# Editing an antibody Fv against a PTS EIIB domain

The target was a PTS EIIB type-1 domain-containing protein from the Terrabacteria group.

Target sequence: MRDRALKFIEALGGIDNIEEIEGCITRLRGTVVDAGKVDLKKLKGLGIVGQPILMGKGIQIVVGTYAELIGTAINEIMRGK

Starting heavy (HC) and light (LC) variable domains, each numbered sequentially: VH: EVQLVESGGGLVKPGGSLKLSCTASGFTFSSYSMSWVRQTPEKRLEWVAFISKSGKIKYYPDTVKGRFTISRDNAENTLYLQMSSLKSEDTAIYYCARGSNGPLAYWGLGTTLTVSS VL: DIQMTQSPSSLSASLGGRVTITCKASQDIFKNLAWYQHKPGKGPRLLIHYASTLQPGIPSRFSGSGSGRDYSFSISNLEPEDVATYYCLQGMDDLSFGAGTKLELK

Here is the predicted structure of the unmutated complex.
């Protein structure tokens, strides 16, 4: 789970570009600081469905039922765990 | 052991309302997201609602959006489903299920809703 | 929406035998597929998650495999307690279930 979370963090523009993120049933949902730093090609390479939704600073990514575990892992990495 | 017990099912006329409850025990209820899933008379299983562990995030499929409201009381270890504008196609056995660890691993026994004239 | 096509709708097999049930997704679900056993009067029981990972406490005679769009579930050494309806669940985009397979013993 940690390795997958690191890949999502990189695709989202790094730890400093993530304002908040969490899992919701099958989706990662969150906000970023700078939408221009989000690498959509890398996101599509991470086993997602369709295109990520990026509207302003908001982002949604369909990742499957492990979304809550992925979101938890991202937040643990962001807190230095 | 994880136990989930649904209640509140019954017979309702179309356009009516009903609130289901699910009482949880055997685990720290506030640490888990929860869902409602229903089984139709045709034996199909359909997910109908999700709520995050804090209760701040709720999500529904289009078939029930605007008509169903999921909620939780973490102090009482209870999950709710408020249903309104009920239709005959809402007739089903309703299960509550525990989330957070991938696919839904723990389910209740179900409570039956019948929507009929 | 991801549609799941589950086959067969019913089957009948002998004690000690082996059965195989399949589910095909309308698009790649990246192994986000689970298998459930459902008996009347009870909630569904999770048997397998992530296509092939056996849930703790589930006998090893239950197995799953597959990737992409195509997934299989097998029961070996059938026992009387295996009489049930079996469902696949895709958990990639929202949740959707296969139509179910009713297993009976001859």
């Amino acid at each position: 789970m940690r390795d997958r979370a690191l890949k999502f963090i990189e695709a989202l523009g790094g730890i400093d570009n993530i304002e908040e993120i969490e899992g919701c049933i099958t989706r990662l949902r969150g906000t970023v600081v700078d939408a221009g730093k989000v690498d959509l090609k890398k996101l599509k390479g991470l086993g997602i469905v369709g295109q990520p939704i990026l509207m302003g600073k908001g982002i949604q990514i369909v990742v499957g039922t492990y979304a809550e575990l992925i979101g938890t892992a991202i937040n643990e990495i962001m807190r230095g765990k | 052991e994880v136990q989930l017990v649904e209640s509140g099912g019954g017979l309702v006329k179309p356009g009516g309302s009903l609130k289901l409850s699910c009482t949880a025990s055997g685990f720290t209820f506030s640490s888990y997201s929860m869902s409602w899933v229903r089984q139709t008379p045709e034996k199909r299983l359909e997910w109908v609602a999700f709520i995050s562990k804090s209760g701040k995030i709720k999500y529904y499929p289009d078939t029930v959006k605007g008509r169903f409201t999921i909620s939780r009381d973490n102090a009482e270890n209870t999950l709710y489903l408020q249903m309104s504008s009920l239709k005959s196609e809402d007739t089903a056995i309703y299960y509550c299920a525990r989330g957070s660890n991938g696919p839904l691993a723990y389910w209740g026994l179900g409570t039956t809703l019948t929507v009929s004239s | 929406d991801i549609q799941m096509t589950q086959s067969p709708s019913s089957l009948s097999a002998s004690l000690g035998g082996r059965v195989t049930i399949t589910c095909k997704a309308s698009q790649d679900i990246f192994k986000n597929l689970a298998w459930y056993q459902h008996k009347p009067g009870k909630g569904p029981r999770l048997l397998i998650h992530y296509a092939s990972t056996l849930q703790p406490g589930i006998p090893s005679r239950f197995s799953g495999s597959g990737s992409g769009r195509d997934y299989s579930f097998s029961i070996s050494n059938l026992e009387p307690e295996d009489v049930a309806t079996y469902y696949c669940l895709q958990g990639m985009d929202d949740l959707s279930f296969g139509a179910g397979t009713k297993l009976e013993l001859k």

All structures and effects described here were computed, and none was measured.

## Step 1: LC L95V

The LC L95V variant was predicted to bind more weakly than the starting design, the first incumbent. LC L95, in CDR-L3, had rested against I25 in a target loop. With valine, the complex could not be modelled reliably. The shorter side chain may have fallen short of that hydrophobic partner.

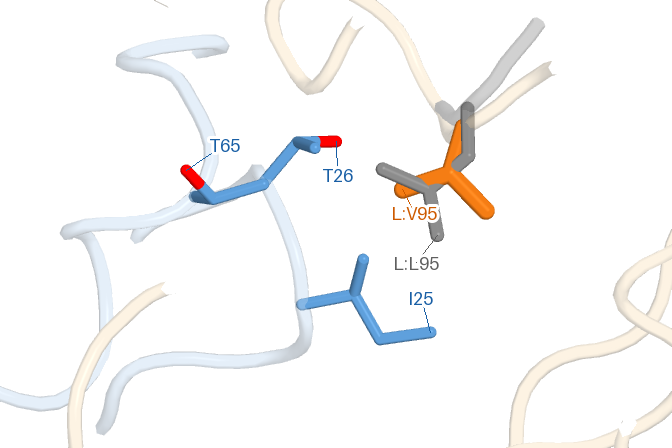
LC L95V near target I25, T26 and T65, with the old side chain gray, the new one orange and target residues blue. Each close-up shows one of several predicted models, with close polar atoms joined by dashes; the text follows the consensus of the predictions, so the two can differ.

## Step 2: LC N32W

Predicted engagement of the target waned with LC N32W. The CDR-L1 asparagine had only grazed the target from V63 to Y66, and the tryptophan variant had no dependable binding geometry. A bulky indole may be hard to accommodate so close to that stretch.

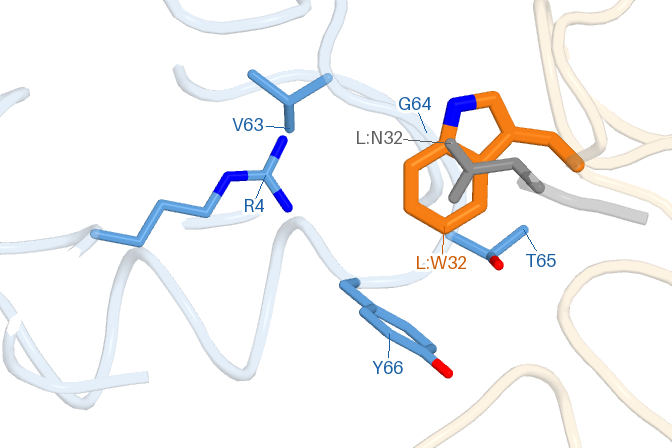
LC N32W with target V63, G64, T65 and Y66.

## Step 3: HC S100K

When HC S100K was applied, predicted binding went down. This CDR-H3 serine had hydrogen-bonded to the target's helical E68 through both backbone and side chain. Lysine might seem a natural partner for glutamate, but the variant's placement was uncertain. The site probably suits a short hydrogen-bond donor better than a long, flexible one.

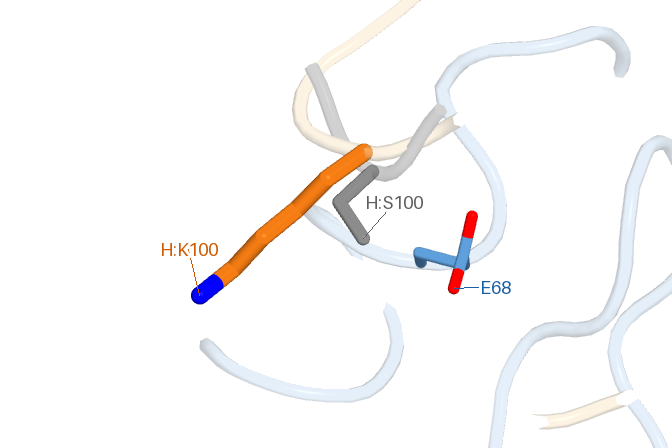
HC S100K beside target E68.

## Step 4: LC D94E

Carrying LC D94E, the binder was expected to attach about as firmly as the incumbent. This CDR-L3 position hydrogen-bonded to target T26 through its backbone before and after, which may explain why a longer side chain mattered little. HC Y59 lost its hydrogen bond to target R27, and the edit was not kept.

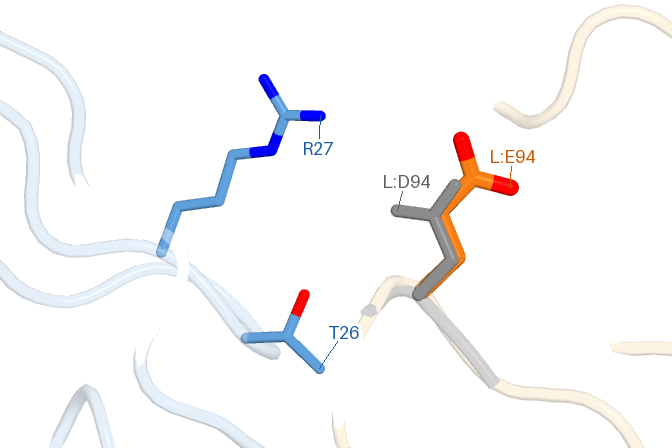
LC D94E with target T26 and R27.

## Step 5: HC G102S

HC G102S was unfavorable for predicted binding. The CDR-H3 glycine had made only glancing contact with target T65, Y66 and L69, and serine left the binding mode unresolved. Such faint contacts do not explain the loss.

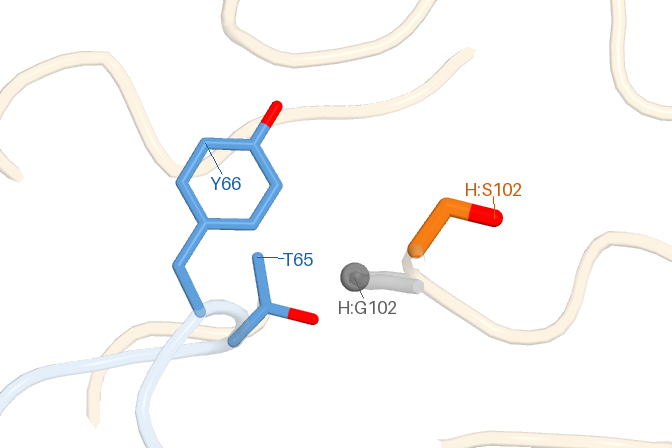
HC G102S near target T65 and Y66.

## Step 6: LC D93E

Modelled binding of the LC D93E variant was weaker than the incumbent's. In CDR-L3, the aspartate had formed a salt bridge with target R27 while lying against V49 and V62. Glutamate kept the charge but gave no trustworthy complex, suggesting that the carboxylate's exact reach mattered here.

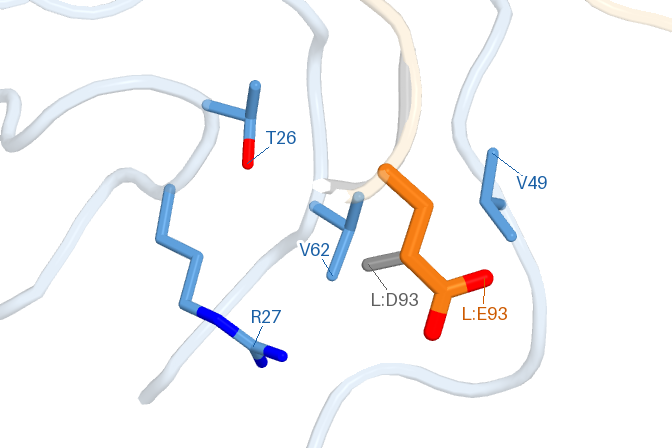
LC D93E among target T26, R27, V49 and V62.

## Step 7: LC M92L

With LC M92L, computed engagement fell. The CDR-L3 methionine had nestled against target I48, V49 and V63, its backbone hydrogen-bonded to that of G64. The leucine variant could not be placed with confidence. Both residues are hydrophobic, so methionine's flexible, unbranched shape may have been what fitted.

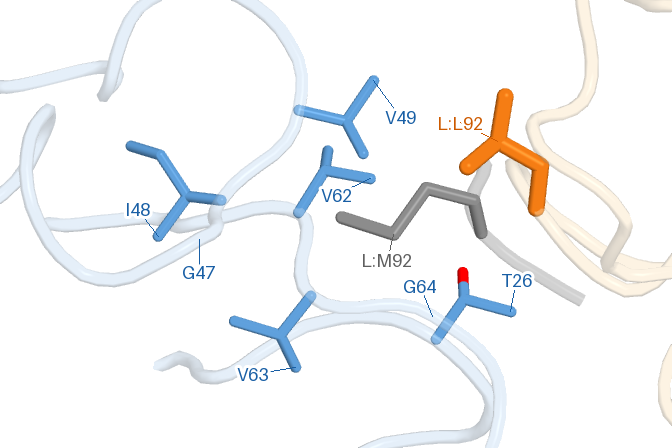
LC M92L with target I48, V49, V63 and G64.

## Step 8: HC I57Y

Applying HC I57Y raised predicted binding. Like the isoleucine before it, this CDR-H2 tyrosine lay against the target strand residues E22 and C24, and its broad ring plausibly covered them better. Elsewhere, LC N32 gained a hydrogen bond to the backbone of target T65, and LC M92 settled against G64. The variant became the incumbent.

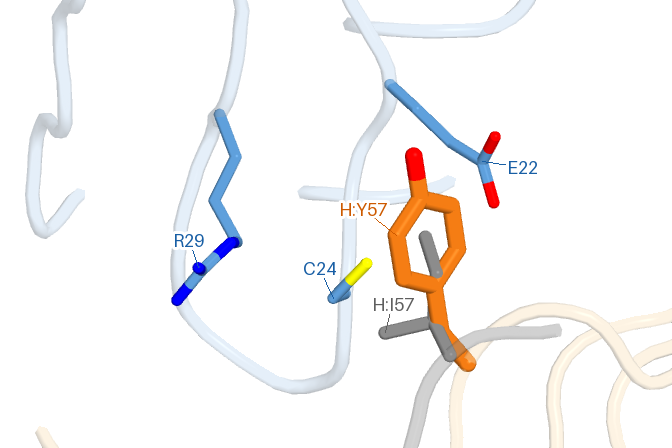
HC I57Y with target E22, C24 and R29.

## Step 9: HC Y59D and LC F30R

With HC Y59D and LC F30R together, the binder was predicted to attach more firmly. In CDR-H2, HC Y59 had contacted target C24 and R29 and hydrogen-bonded to the latter, whereas aspartate formed a salt bridge with R29. In CDR-L1, LC F30 had skimmed target I48 and V49, whereas arginine lay against G47 and hydrogen-bonded to its backbone.

HC S52 and S54 also gained hydrogen bonds to target E22, while LC M92 lost touch with I48. Both edits made chemical sense, offering an acid to an arginine and a donor to a loop backbone, but their contributions could not be separated. Both were carried forward.

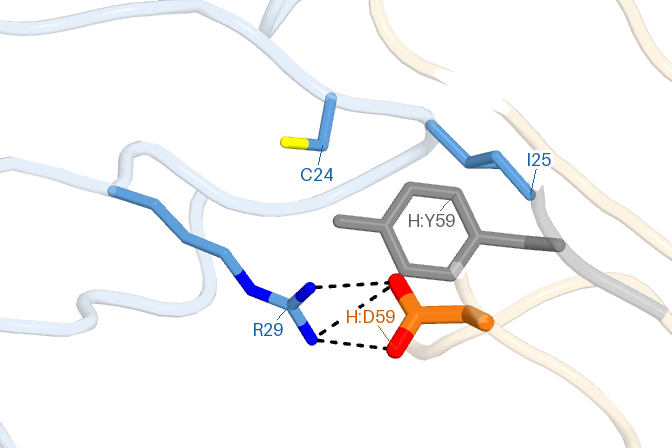
HC Y59D with target C24, I25 and R29.

## Step 10: HC F50V

HC F50V was highly favorable for predicted binding. The CDR-H2 valine kept phenylalanine's contacts with target C24 and I25. HC S52 now reached C24, HC D59 gained a salt bridge to target R27, and the backbone hydrogen bond to target T26 passed from LC D94 to LC D93. HC Y57 left C24, and LC G91 lost its hydrogen bond to target T65.

Removing the ring may have let the surrounding loops seat better while preserving the hydrophobic contact. This variant became the incumbent.

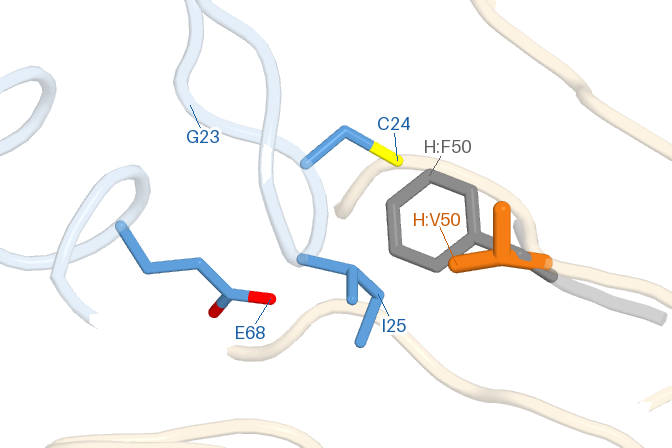
HC F50V with target G23, C24, I25 and E68.

## Step 11: HC P103R

The HC P103R variant bound more weakly than the incumbent in the prediction. Proline and arginine alike only brushed target T65 from CDR-H3. Contacts appeared elsewhere, including a hydrogen bond from HC N101 to the backbone of target L69, but LC H49 lost both its hydrogen bond and its packing with target Y66. Giving up proline's rigidity may have disturbed the neighboring light chain contacts.

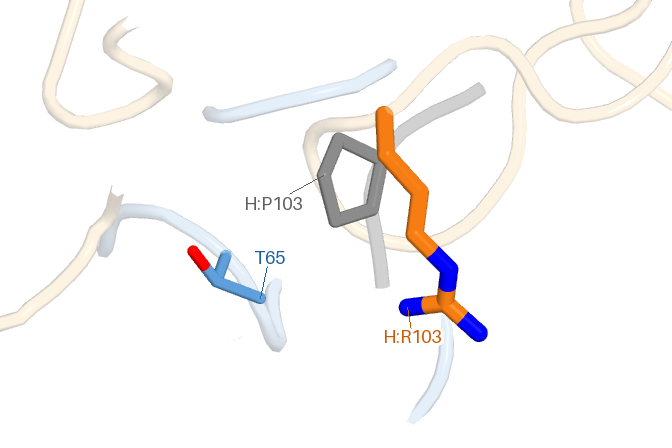
HC P103R near target T65.

## Step 12: HC G99P

Predicted engagement intensified with HC G99P. At the start of CDR-H3, glycine had scarcely met target E68, whereas proline pressed against it. HC S33 gained a backbone hydrogen bond to E68, HC K56 reached target E20, and HC P103 reached I25. The salt bridge from HC D59 to target R29 was lost, as was a hydrogen bond from LC N32 to T65.

Proline probably helped by adding surface and stiffening the loop. The edit was kept.

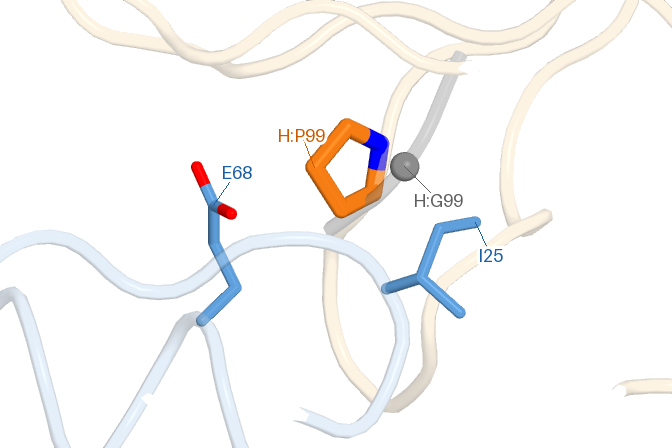
HC G99P with target I25 and E68.

## Step 13: HC G102E

When HC G102E was applied, predicted binding stayed about flat. Glutamate hydrogen-bonded to target T65, which glycine had only grazed along with Y66. HC S33 traded its backbone bond to target E68 for contacts with G23 and I25, and HC D59 regained R29, but HC W47 lost I25 and HC K56 lost E20.

Gains and losses may have cancelled, and the incumbent stayed. Since glutamate was tolerated, lack of room is a poor explanation for the serine result, although that was on an earlier design.

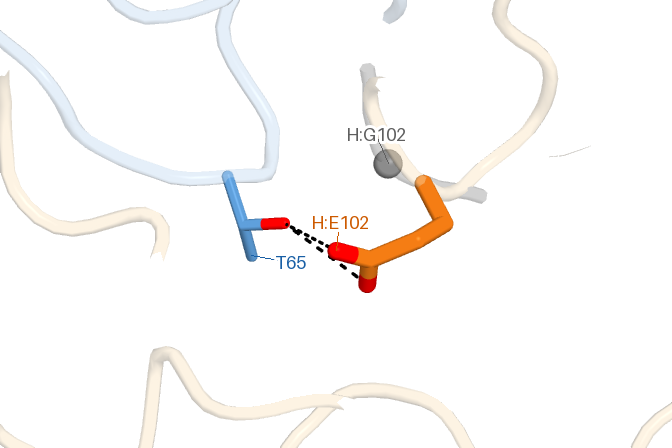
HC G102E beside target T65.

## Step 14: LC R30Y

Carrying LC R30Y, the binder was expected to attach far less firmly. The incumbent's arginine hydrogen-bonded to the backbone of target I48, while tyrosine found no stable contact. Like the original phenylalanine, it seemed less suited to this loop than a long, flexible donor. The salt bridge between HC D59 and target R29 returned without rescuing the variant.

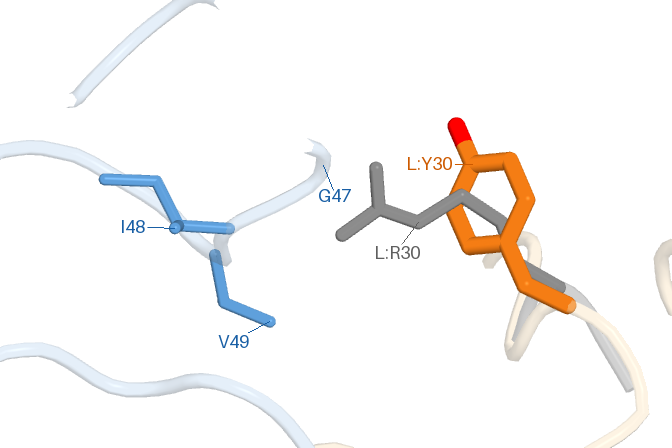
LC R30Y with target G47, I48 and V49.

## Step 15: HC Y57L

HC Y57L was strongly unfavorable for predicted binding. By now, the tyrosine spanned target E20, E22, R29 and G30 and hydrogen-bonded to E20. Leucine retained only R29, and HC K56 also lost E20. HC D59 regained R29, and the bond to target T26 shifted back to LC D94. Together with the earlier isoleucine, this suggested that an aliphatic side chain could not replace the broad ring and its hydroxyl.

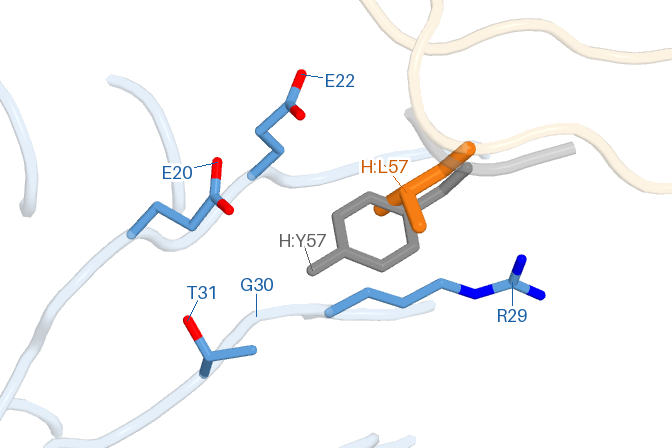
HC Y57L with target E20, E22, R29 and G30.

## Step 16: HC Y57D

Computed binding of the HC Y57D variant was much weaker than the incumbent's. Aspartate gave up the tyrosine's packing and hydrogen bond and put a negative charge near target E22. HC K53 and S54 lost their hydrogen bonds to that glutamate, though HC D59 again recovered R29. Repulsion probably compounded the loss of the ring.

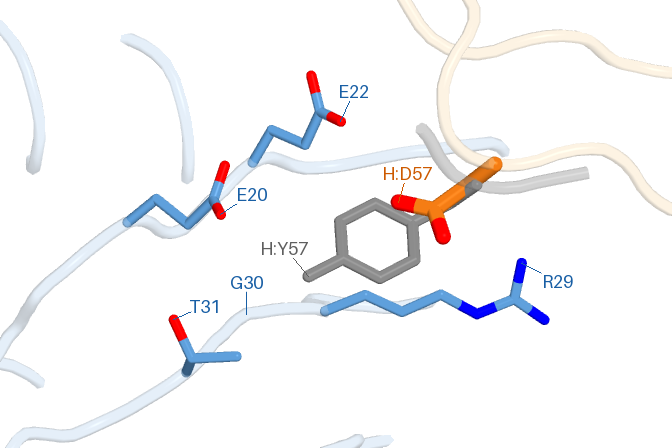
HC Y57D with target E20, E22, R29 and G30.

## Step 17: LC L95W

Modelled engagement dropped sharply with LC L95W. Tryptophan still touched target I25, as leucine had, and the light chain gained hydrogen bonds to T65 and T26. However, HC P103 lost I25, HC K53 stopped packing against target E22, and LC R30 lost its bond to the I48 backbone. The larger ring may have shifted the interface. With valine also predicted to be weaker, leucine appeared to be the best-fitting size of those tried.

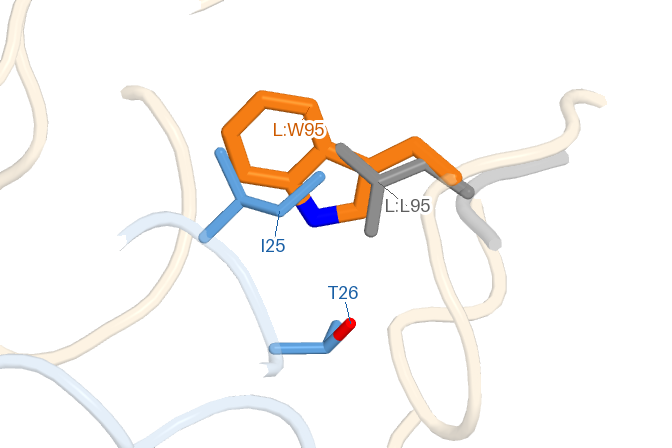
LC L95W with target I25 and T26.

## The final design

The best design was the incumbent from step 12, carrying HC F50V, I57Y, Y59D and G99P together with LC F30R. It was predicted to bind far better than the starting design, with a confidently modelled interface.

Final sequences: VH: EVQLVESGGGLVKPGGSLKLSCTASGFTFSSYSMSWVRQTPEKRLEWVAVISKSGKYKDYPDTVKGRFTISRDNAENTLYLQMSSLKSEDTAIYYCARPSNGPLAYWGLGTTLTVSS VL: DIQMTQSPSSLSASLGGRVTITCKASQDIRKNLAWYQHKPGKGPRLLIHYASTLQPGIPSRFSGSGSGRDYSFSISNLEPEDVATYYCLQGMDDLSFGAGTKLELK

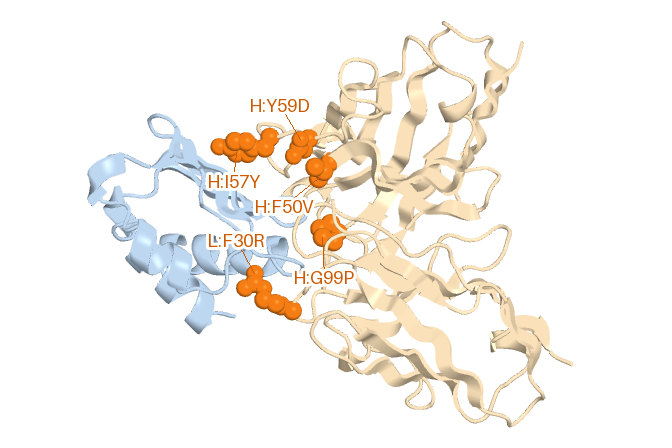
The whole final complex, with the target pale blue, the binder pale orange and side chains that differ from the start shown as orange spheres.

## What this target wants from a binder

Around target C24 and I25, the predictions favored moderately sized hydrophobic side chains: valine at HC 50 and leucine at LC 95, with HC W47 and P103 also meeting I25. Across target E20, E22, R29 and G30, they favored tyrosine at HC 57, alongside HC S52, K53 and S54 hydrogen-bonding to E22 and HC K56 pairing with E20.

Target R27 drew acidic partners in HC D59, LC D93 and LC D94, with aspartate preferred over glutamate at LC 93. At target E68, the models favored proline at HC 99 and, early on, serine over lysine at HC 100. The target's G47 to V49 loop suited arginine at LC 30 and methionine at LC 92. LC N32 and G91 held the backbone of target T65, while LC H49 and Y50 lay against Y66.

The predictions argued against an aliphatic or acidic residue at HC 57, bulky rings at HC 50 or LC 30, 32 and 95, serine at HC 102 and arginine at HC 103. They also urged caution with conservative-looking swaps at LC 92, 93 and 95, where shape and reach seemed to matter even when charge or hydrophobicity was preserved.